# Designing a minibinder against a bacterial cupin

The site on this bacterial cupin poses a problem of mixed chemistry. A proline-rich stretch offers small nonpolar rings and exposed backbone, while the strands nearby set hydrophobic side chains among polar and charged ones. A binder has to cover the nonpolar patches without leaving the polar groups buried and unpaired.

Target sequence: MDTTTVVPAVPSVPSVAFLADAATADLPPASPKPTSTTGQQETTRTLWQSPDGLAEVGVWECDPGHFTATRDGYDEFCQVLAGSATIRTEGGEAVELRPGSTLAMPAGWRGTWEVHETLRKVYVLRTHKAGA

The starting design is a helical minibinder of 75 residues: MTLYEYLQERSSSDFEFYRVLYEYAREHVPEFFAAMRAEGVDLDELAEKGNPIAYRRIYELFWAYAGPVEDIEVD

Computed backbone of the complex, before any changes:
């Protein structure tokens, strides 16, 4: 049941989506990371999706190992909460991630991730409309 | 082979992995679509959005309906 029953003729103030401590929050059962070459498990807890379905905030966690990644039609901003990893932009430089690291992966980004210690991050995804 | 292996062989990104799951389920698991419609969810309508949020949601719904894709045999 969708709670978007707010009628335009009677505007209301939307509620805050809140997670007191993303670093320690329970996450759903893990599943295989599709692009992992080493059999990593990952899990995601969605905190919020925008009403138009184009943006999402959540918490993600992944086991140590190697995976490839792309950002097909969306930007991702994130901050690392725990763990460590090296990301390498395809044809470019490596960046080392640790708790507190903040990064933006714009749409079209491609690269690899080497996760050294179970990595947890809070993220924001922003999708682009078709034709963007 | 497992459904996981089937999907992995046909995809090169998370986005493609989720999209291929939708395509497989649409062709081979019509009962999943029927179950979702009974709960008020139109999976084809979600897929029409064509974005990673929508396709990942379909994947999550499939997981809840049928269980882990690595535990499902195909052929």
């Amino acid at each position: 049941m969708d709670t978007t029953t707010v009628v335009p003729a009677v505007p209301s103030v939307p509620s805050v989506a809140f997670l007191a401590d993303a670093a320690t929050a329970d996450l759903p059962p893990a599943s295989p990371k599709p692009t992992s070459t080493t059999g990593q498990q990952e899990t995601t807890r969605t905190l919020w999706q925008s009403p138009d379905g184009l943006a999402e905030v959540g918490v993600w966690e992944c086991d140590p190992g190697h995976f490839t990644a792309t950002r097909d039609g969306y930007d991702e901003f994130c901050q690392v909460l725990a763990g460590s990893a090296t990301i390498r932009t395809e044809g470019g430089e490596a960046v080392e991630l640790r708790p507190g690291s903040t990064l933006a992966m714009p749409a079209g980004w491609r690269g690899t991730w080497e996760v050294h210690e179970t990595l947890r991050k809070v993220y924001v995804l922003r999708t682009h409309k078709a034709g963007a | 082979m497992t459904l996981y292996e089937y999907l992995q062989e046909r995809s090169s990104s998370d986005f493609e992995f989720y999209r291929v799951l939708y395509e497989y389920a649409r062709e081979h698991v019509p009962e999943f679509f029927a179950a979702m419609r009974a709960e008020g969810v139109d999976l084809d309508e979600l897929a029409e959005k064509g974005n990673p949020i929508a396709y990942r949601r379909i994947y999550e719904l499939f997981w809840a309906y049928a269980g882990p894709v690595e535990d499902i045999e195909v052929d």

All structures and binding outcomes here come from computation, and none has been measured. Each mutant carries one mutation in the binder and is compared with the working design, meaning the best design up to that point.

## A binder loop and the target's strands

V41F puts an aromatic ring in place of a binder loop valine that has no lasting contact with the target. In the prediction, this mutant is about level with the working design. F41 finds no steady partner either, so the position probably lies too far from the target for extra bulk to matter. V41 stays.

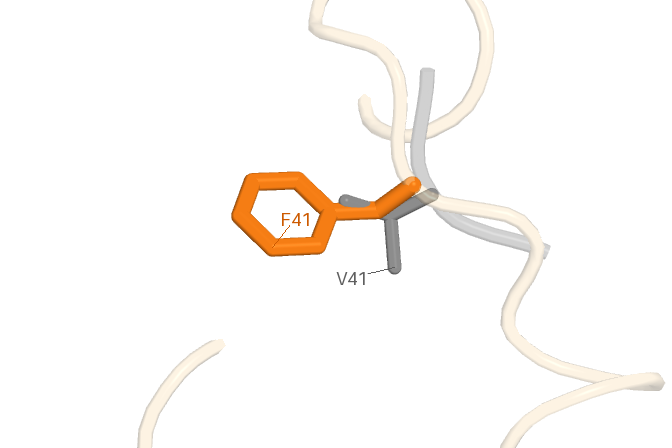
Close-up of V41F, with no target residue near enough to be drawn; in all close-ups the old side chain is gray, the new one orange and any target residues blue. Dashes in these pictures mark polar contacts in a single prediction; the text follows the consensus of the predictions, so the two can differ.

R56F replaces an arginine in binder helix 5 that forms a hydrogen bond to target T46 and a salt bridge with target E56. According to the prediction, this variant binds worse than the working design. F56 rests against target T44, but a phenyl ring can make neither polar interaction. Elsewhere, binder P52 loses target T127, and binder W63 trades target S31 for P29. The likely reading is that this polar, acidic patch favors a cationic hydrogen-bond donor over added nonpolar surface, and R56 is kept.

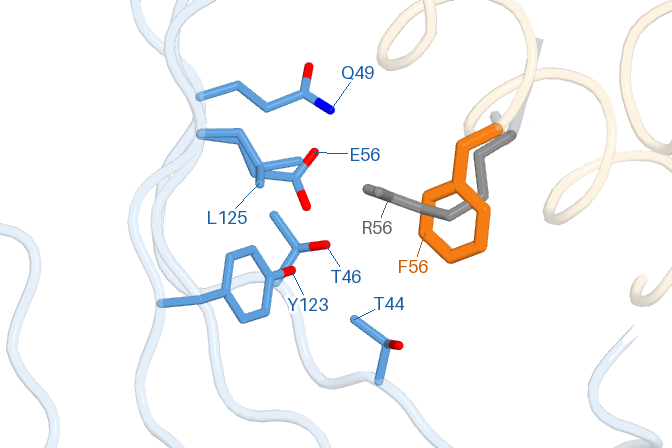
R56F with target residues T44, T46, Q49, E56, Y123 and L125.

## Along the proline-rich stretch

Y4R changes a tyrosine in binder helix 1 that lies against target P32. The mutation appears, in the model, to impair binding. R4 donates a hydrogen bond to the backbone of target K33 but does not pack on the proline. Across the interface, binder P52 and I53 both leave target T127, and binder R56 loses its hydrogen bond to target T46. Aromatic faces stack well on proline rings, and giving up that contact may unsettle the whole pose. The tyrosine remains.

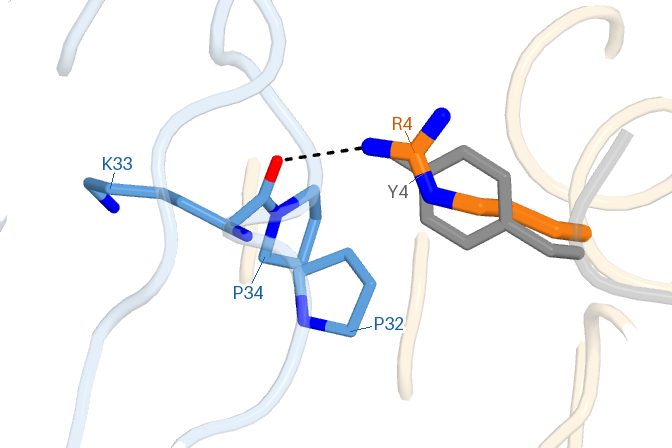
Y4R beside target residues P32, K33 and P34.

W63R exchanges a tryptophan in binder helix 5, packed against target S31, for a flexible, charged side chain. What W63R does to predicted binding is strengthen it. R63 only grazes S31, so the contacts do not explain the gain. One possibility is that this spot is largely exposed to water, which would suit arginine better than a large indole. W63R is carried into the working design.

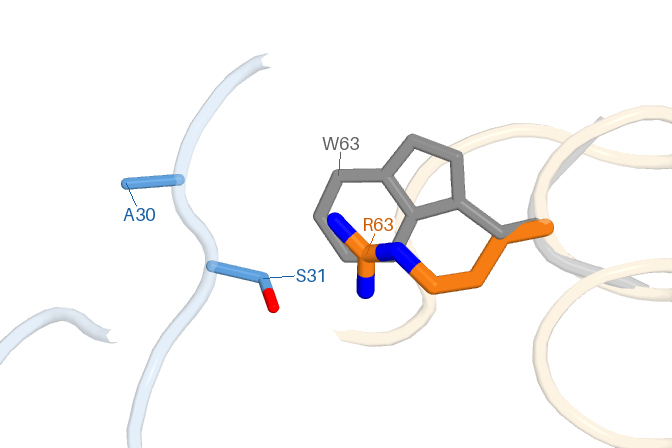
W63R with target residues A30 and S31.

## The strand surface and an acidic loop residue

I53L moves the branch point of a side chain in binder helix 5, where the isoleucine touches target A55, E56 and T127. The computed result is a step back from the working design. L53 still meets A55 and E56 but no longer reaches T127, and neighboring binder P52 loses T127 as well. The two isomers are similarly hydrophobic, so shape is the probable cause, with the beta-branched isoleucine fitting this surface more closely. I53 is retained.

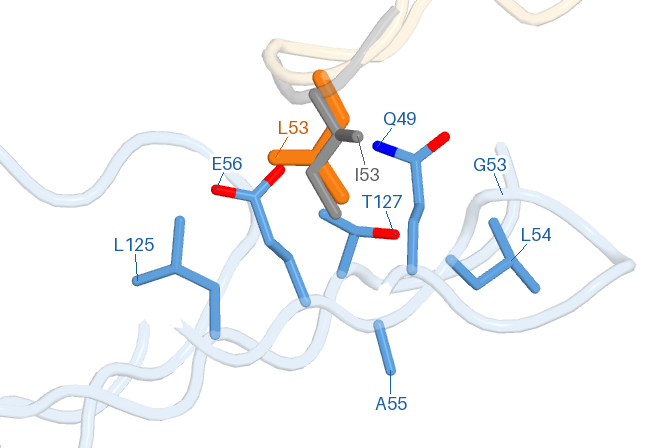
I53L among target residues Q49, G53, L54, A55, E56, L125 and T127.

F15L swaps an aromatic residue for an aliphatic one in binder helix 2, where the phenylalanine has no consistent target contact at this stage. The variant is predicted to bind about as well as the working design. L15 just brushes target D72. Such a marginal contact presumably contributes little, and the working design keeps F15.

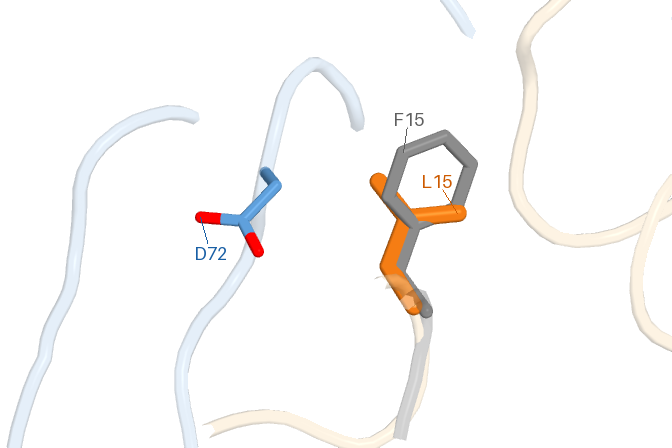
F15L next to target D72.

## Around target S31 and P32

E70Q removes the charge from a binder loop glutamate that packs against target P32, while keeping nearly the same shape. In the model, the mutation appears to weaken binding. Q70 still lies on P32, and binder R63 even gains a hydrogen bond to target S31. These contacts do not account for the decline, but the close match in shape suggests that the carboxylate itself matters. E70 stays.

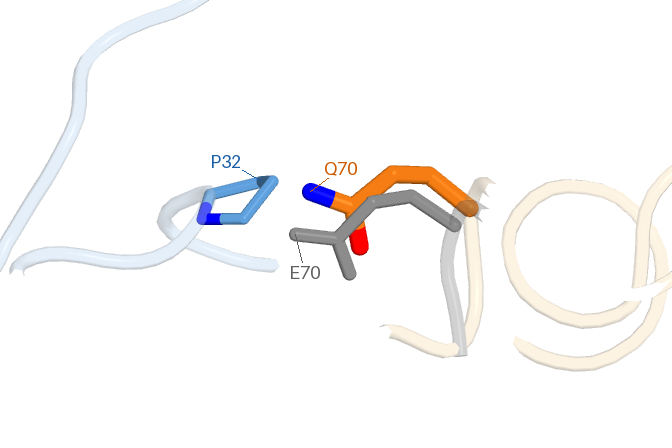
E70Q beside target P32.

E70M replaces the same glutamate, and its contact with target P32, with a flexible nonpolar chain. Its effect on predicted binding is to weaken it. M70 also packs on P32, so again no lost contact explains the result. Greater hydrophobicity next to the proline apparently does not make up for whatever the glutamate supplies, and the mutation is dropped.

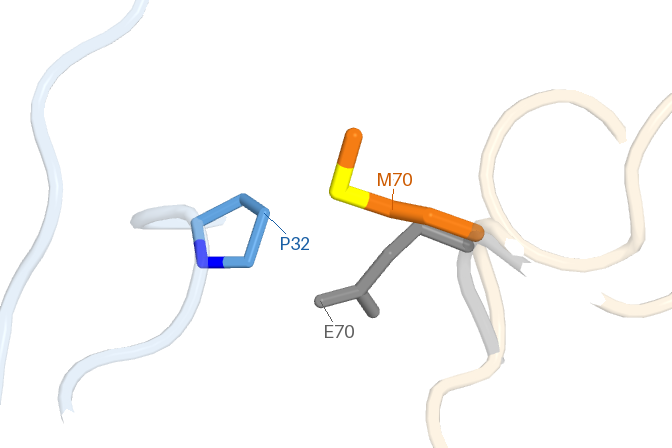
E70M beside target P32.

Y4D substitutes a short acid for the binder tyrosine that rests on target P32. The modelled outcome is a regression from the working design. D4 holds no steady contact with the target. Binder R63 now packs against target S31, and binder D14 is no longer close to the like-charged target E42, yet neither change rescues the mutant. As with arginine at this position, the likely cost is the loss of a ring against the proline. Y4 is kept.

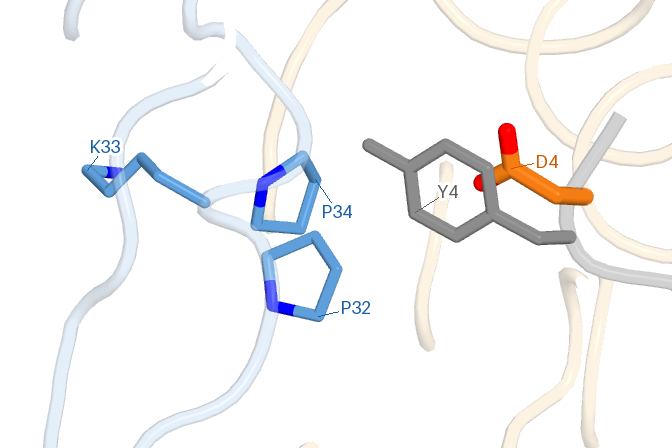
Y4D with target residues P32, K33 and P34.

E70I puts a beta-branched hydrophobe where the binder glutamate leans on target P32. According to the prediction, this variant binds less well than the working design. I70 makes only glancing contact with the proline. Its shorter reach may add to the cost, although glutamine and methionine keep the contact and also fare worse, which leaves the missing carboxylate as the common factor. The glutamate remains.

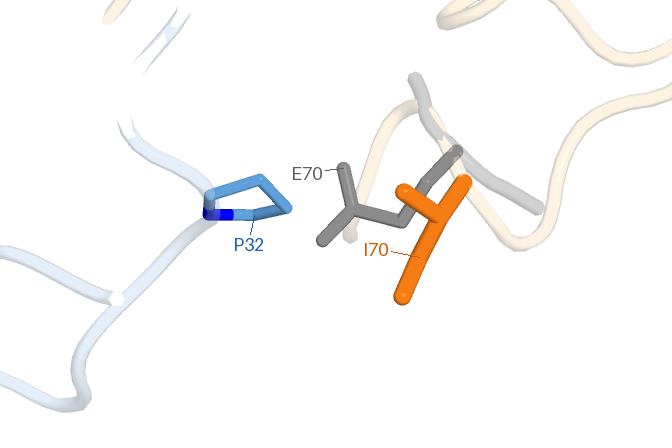
E70I beside target P32.

R63I replaces the binder arginine that lightly touches target S31 with a compact nonpolar residue. The mutation appears to impair binding in the computed complex. I63 has no persistent target contact, but so little is lost that contacts alone hardly explain the outcome. Tryptophan and isoleucine both trail arginine here, which is consistent with an exposed position that prefers a polar or positively charged side chain. R63 stays.

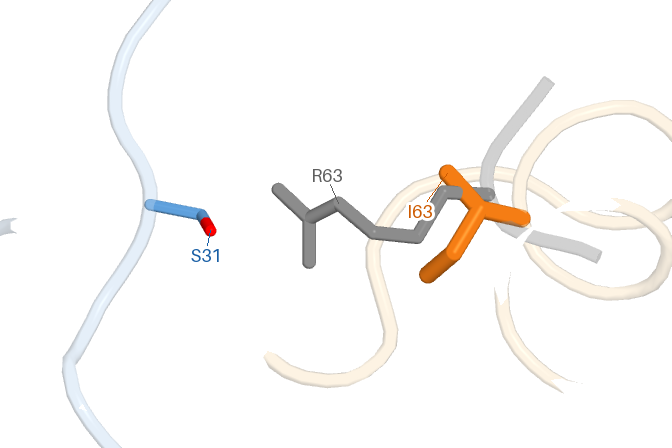
R63I near target S31.

## The patch at target Y74

P52F introduces a large aromatic side chain at the start of binder helix 5, where the proline packs against target Y74 and T127. What P52F does to modelled binding is strengthen it. F52 keeps the contact with Y74 and meets target L125 in place of T127. A phenyl ring extends much farther than proline, and it probably buries more nonpolar surface against the tyrosine and leucine. P52F joins W63R in the working design.

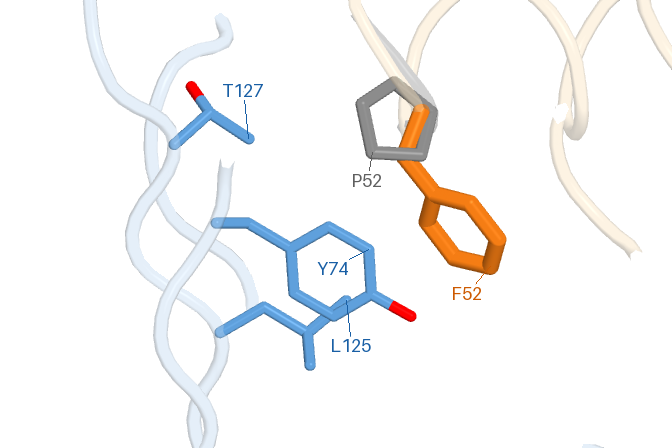
P52F with target residues Y74, L125 and T127.

## Target prolines P32 and P34

Y4F removes only the hydroxyl from the binder tyrosine, which in the current working design packs on target P32 and hydrogen-bonds to the backbone of target K33. The predicted result is an improvement on the working design. F4 gives up the hydrogen bond and lies against both P32 and P34 of the target. Without a hydroxyl to satisfy, the ring may be freer to settle against the prolines. Taken with the arginine and aspartate mutants, this suggests that ring packing matters more here than hydrogen bonding. Y4F is carried forward.

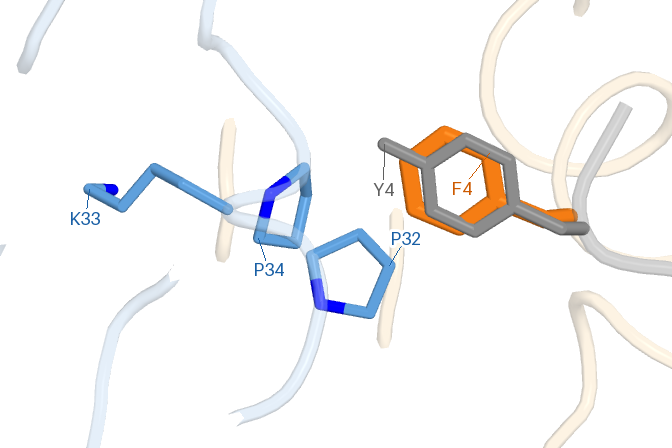
Y4F against target residues P32, K33 and P34.

E70R reverses the charge of the binder glutamate that sits against target P32. This variant is predicted to bind worse than the working design. R70 preserves the packing on P32, so the contacts again offer no explanation. Every replacement tried here removes the negative charge, and every one fares worse. The glutamate may help through longer-range electrostatics or by steadying the binder's own loop, though it shows no salt bridge to the target. E70 is retained.

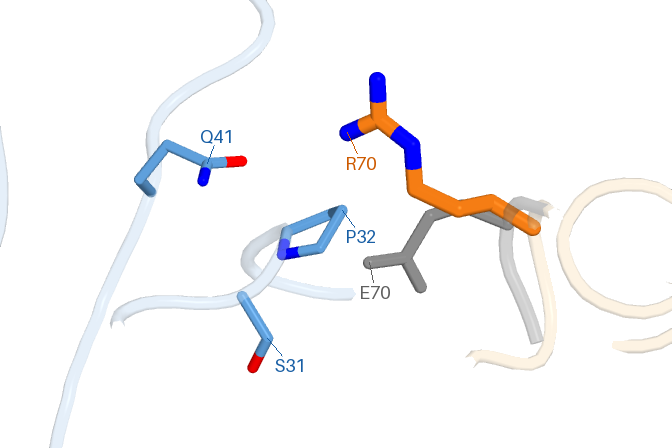
E70R with target residues S31, P32 and Q41.

F17Q puts a polar amide in place of a phenylalanine in binder helix 2 that packs against target P34. In the prediction, the mutation appears to impair binding. Q17 still touches P34, so the difference probably lies in the quality of the contact. An amide offers the proline less nonpolar surface than an aromatic face and costs more to shield from water. F17 stays.

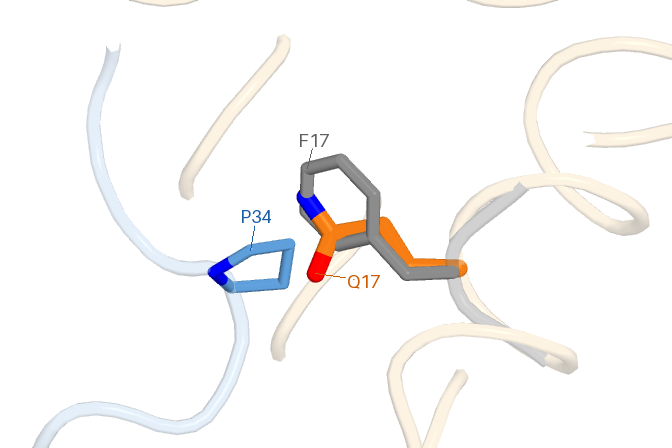
F17Q beside target P34.

## Beside target T70 and D72

S13N enlarges a binder loop serine that hydrogen-bonds to target D72. What S13N does to predicted binding is leave it about as it is. N13 packs against target T70 instead of bonding to D72, while binder I53 loses contact with target L54, L125 and T127. The contacts do not make clear why these losses cost so little, though the new packing may partly offset them. The working design keeps S13.

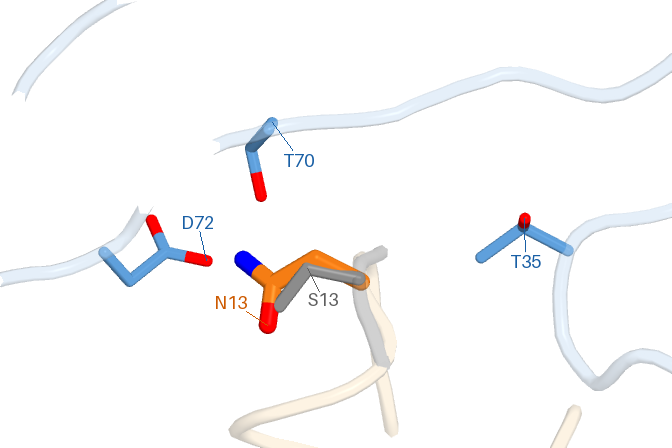
S13N with target residues T35, T70 and D72.

## The resulting complex

The best design overall carries Y4F, P52F and W63R: MTLFEYLQERSSSDFEFYRVLYEYAREHVPEFFAAMRAEGVDLDELAEKGNFIAYRRIYELFRAYAGPVEDIEVD

It is predicted to bind far better than the starting design, and its interface is modelled with confidence.

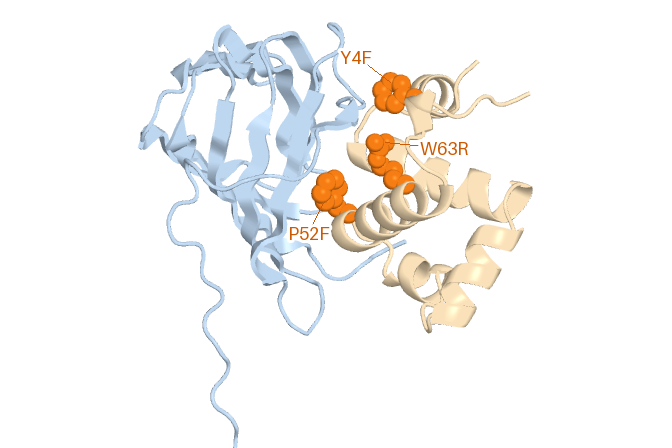
The whole final complex, with the target pale blue, the binder pale orange and the side chains that differ from the start shown as orange spheres.

## What the target wants from a binder

The predictions favor aromatic rings against the target's prolines, with binder F4 on P32 and P34 and binder F17 on P34. On the strands they favor binder F52 against target Y74 and L125, beta-branched I53 against target L54, A55, L125 and T127, and R56 paired with target E56. They also prefer glutamate at binder position 70 and arginine at 63, for reasons the contacts leave open.

The modelled interface further includes binder Q8 bonded to the backbone of target P34, binder D14 in a salt bridge with target K33, and binder N51 against target T127, none of which was varied. Binder positions 13, 15 and 41 tolerate the substitutions tried.

The predictions argue against charged residues at binder position 4, a polar amide at 17, leucine at 53, a nonpolar ring at 56, hydrophobes at 63 and any loss of the acid at 70.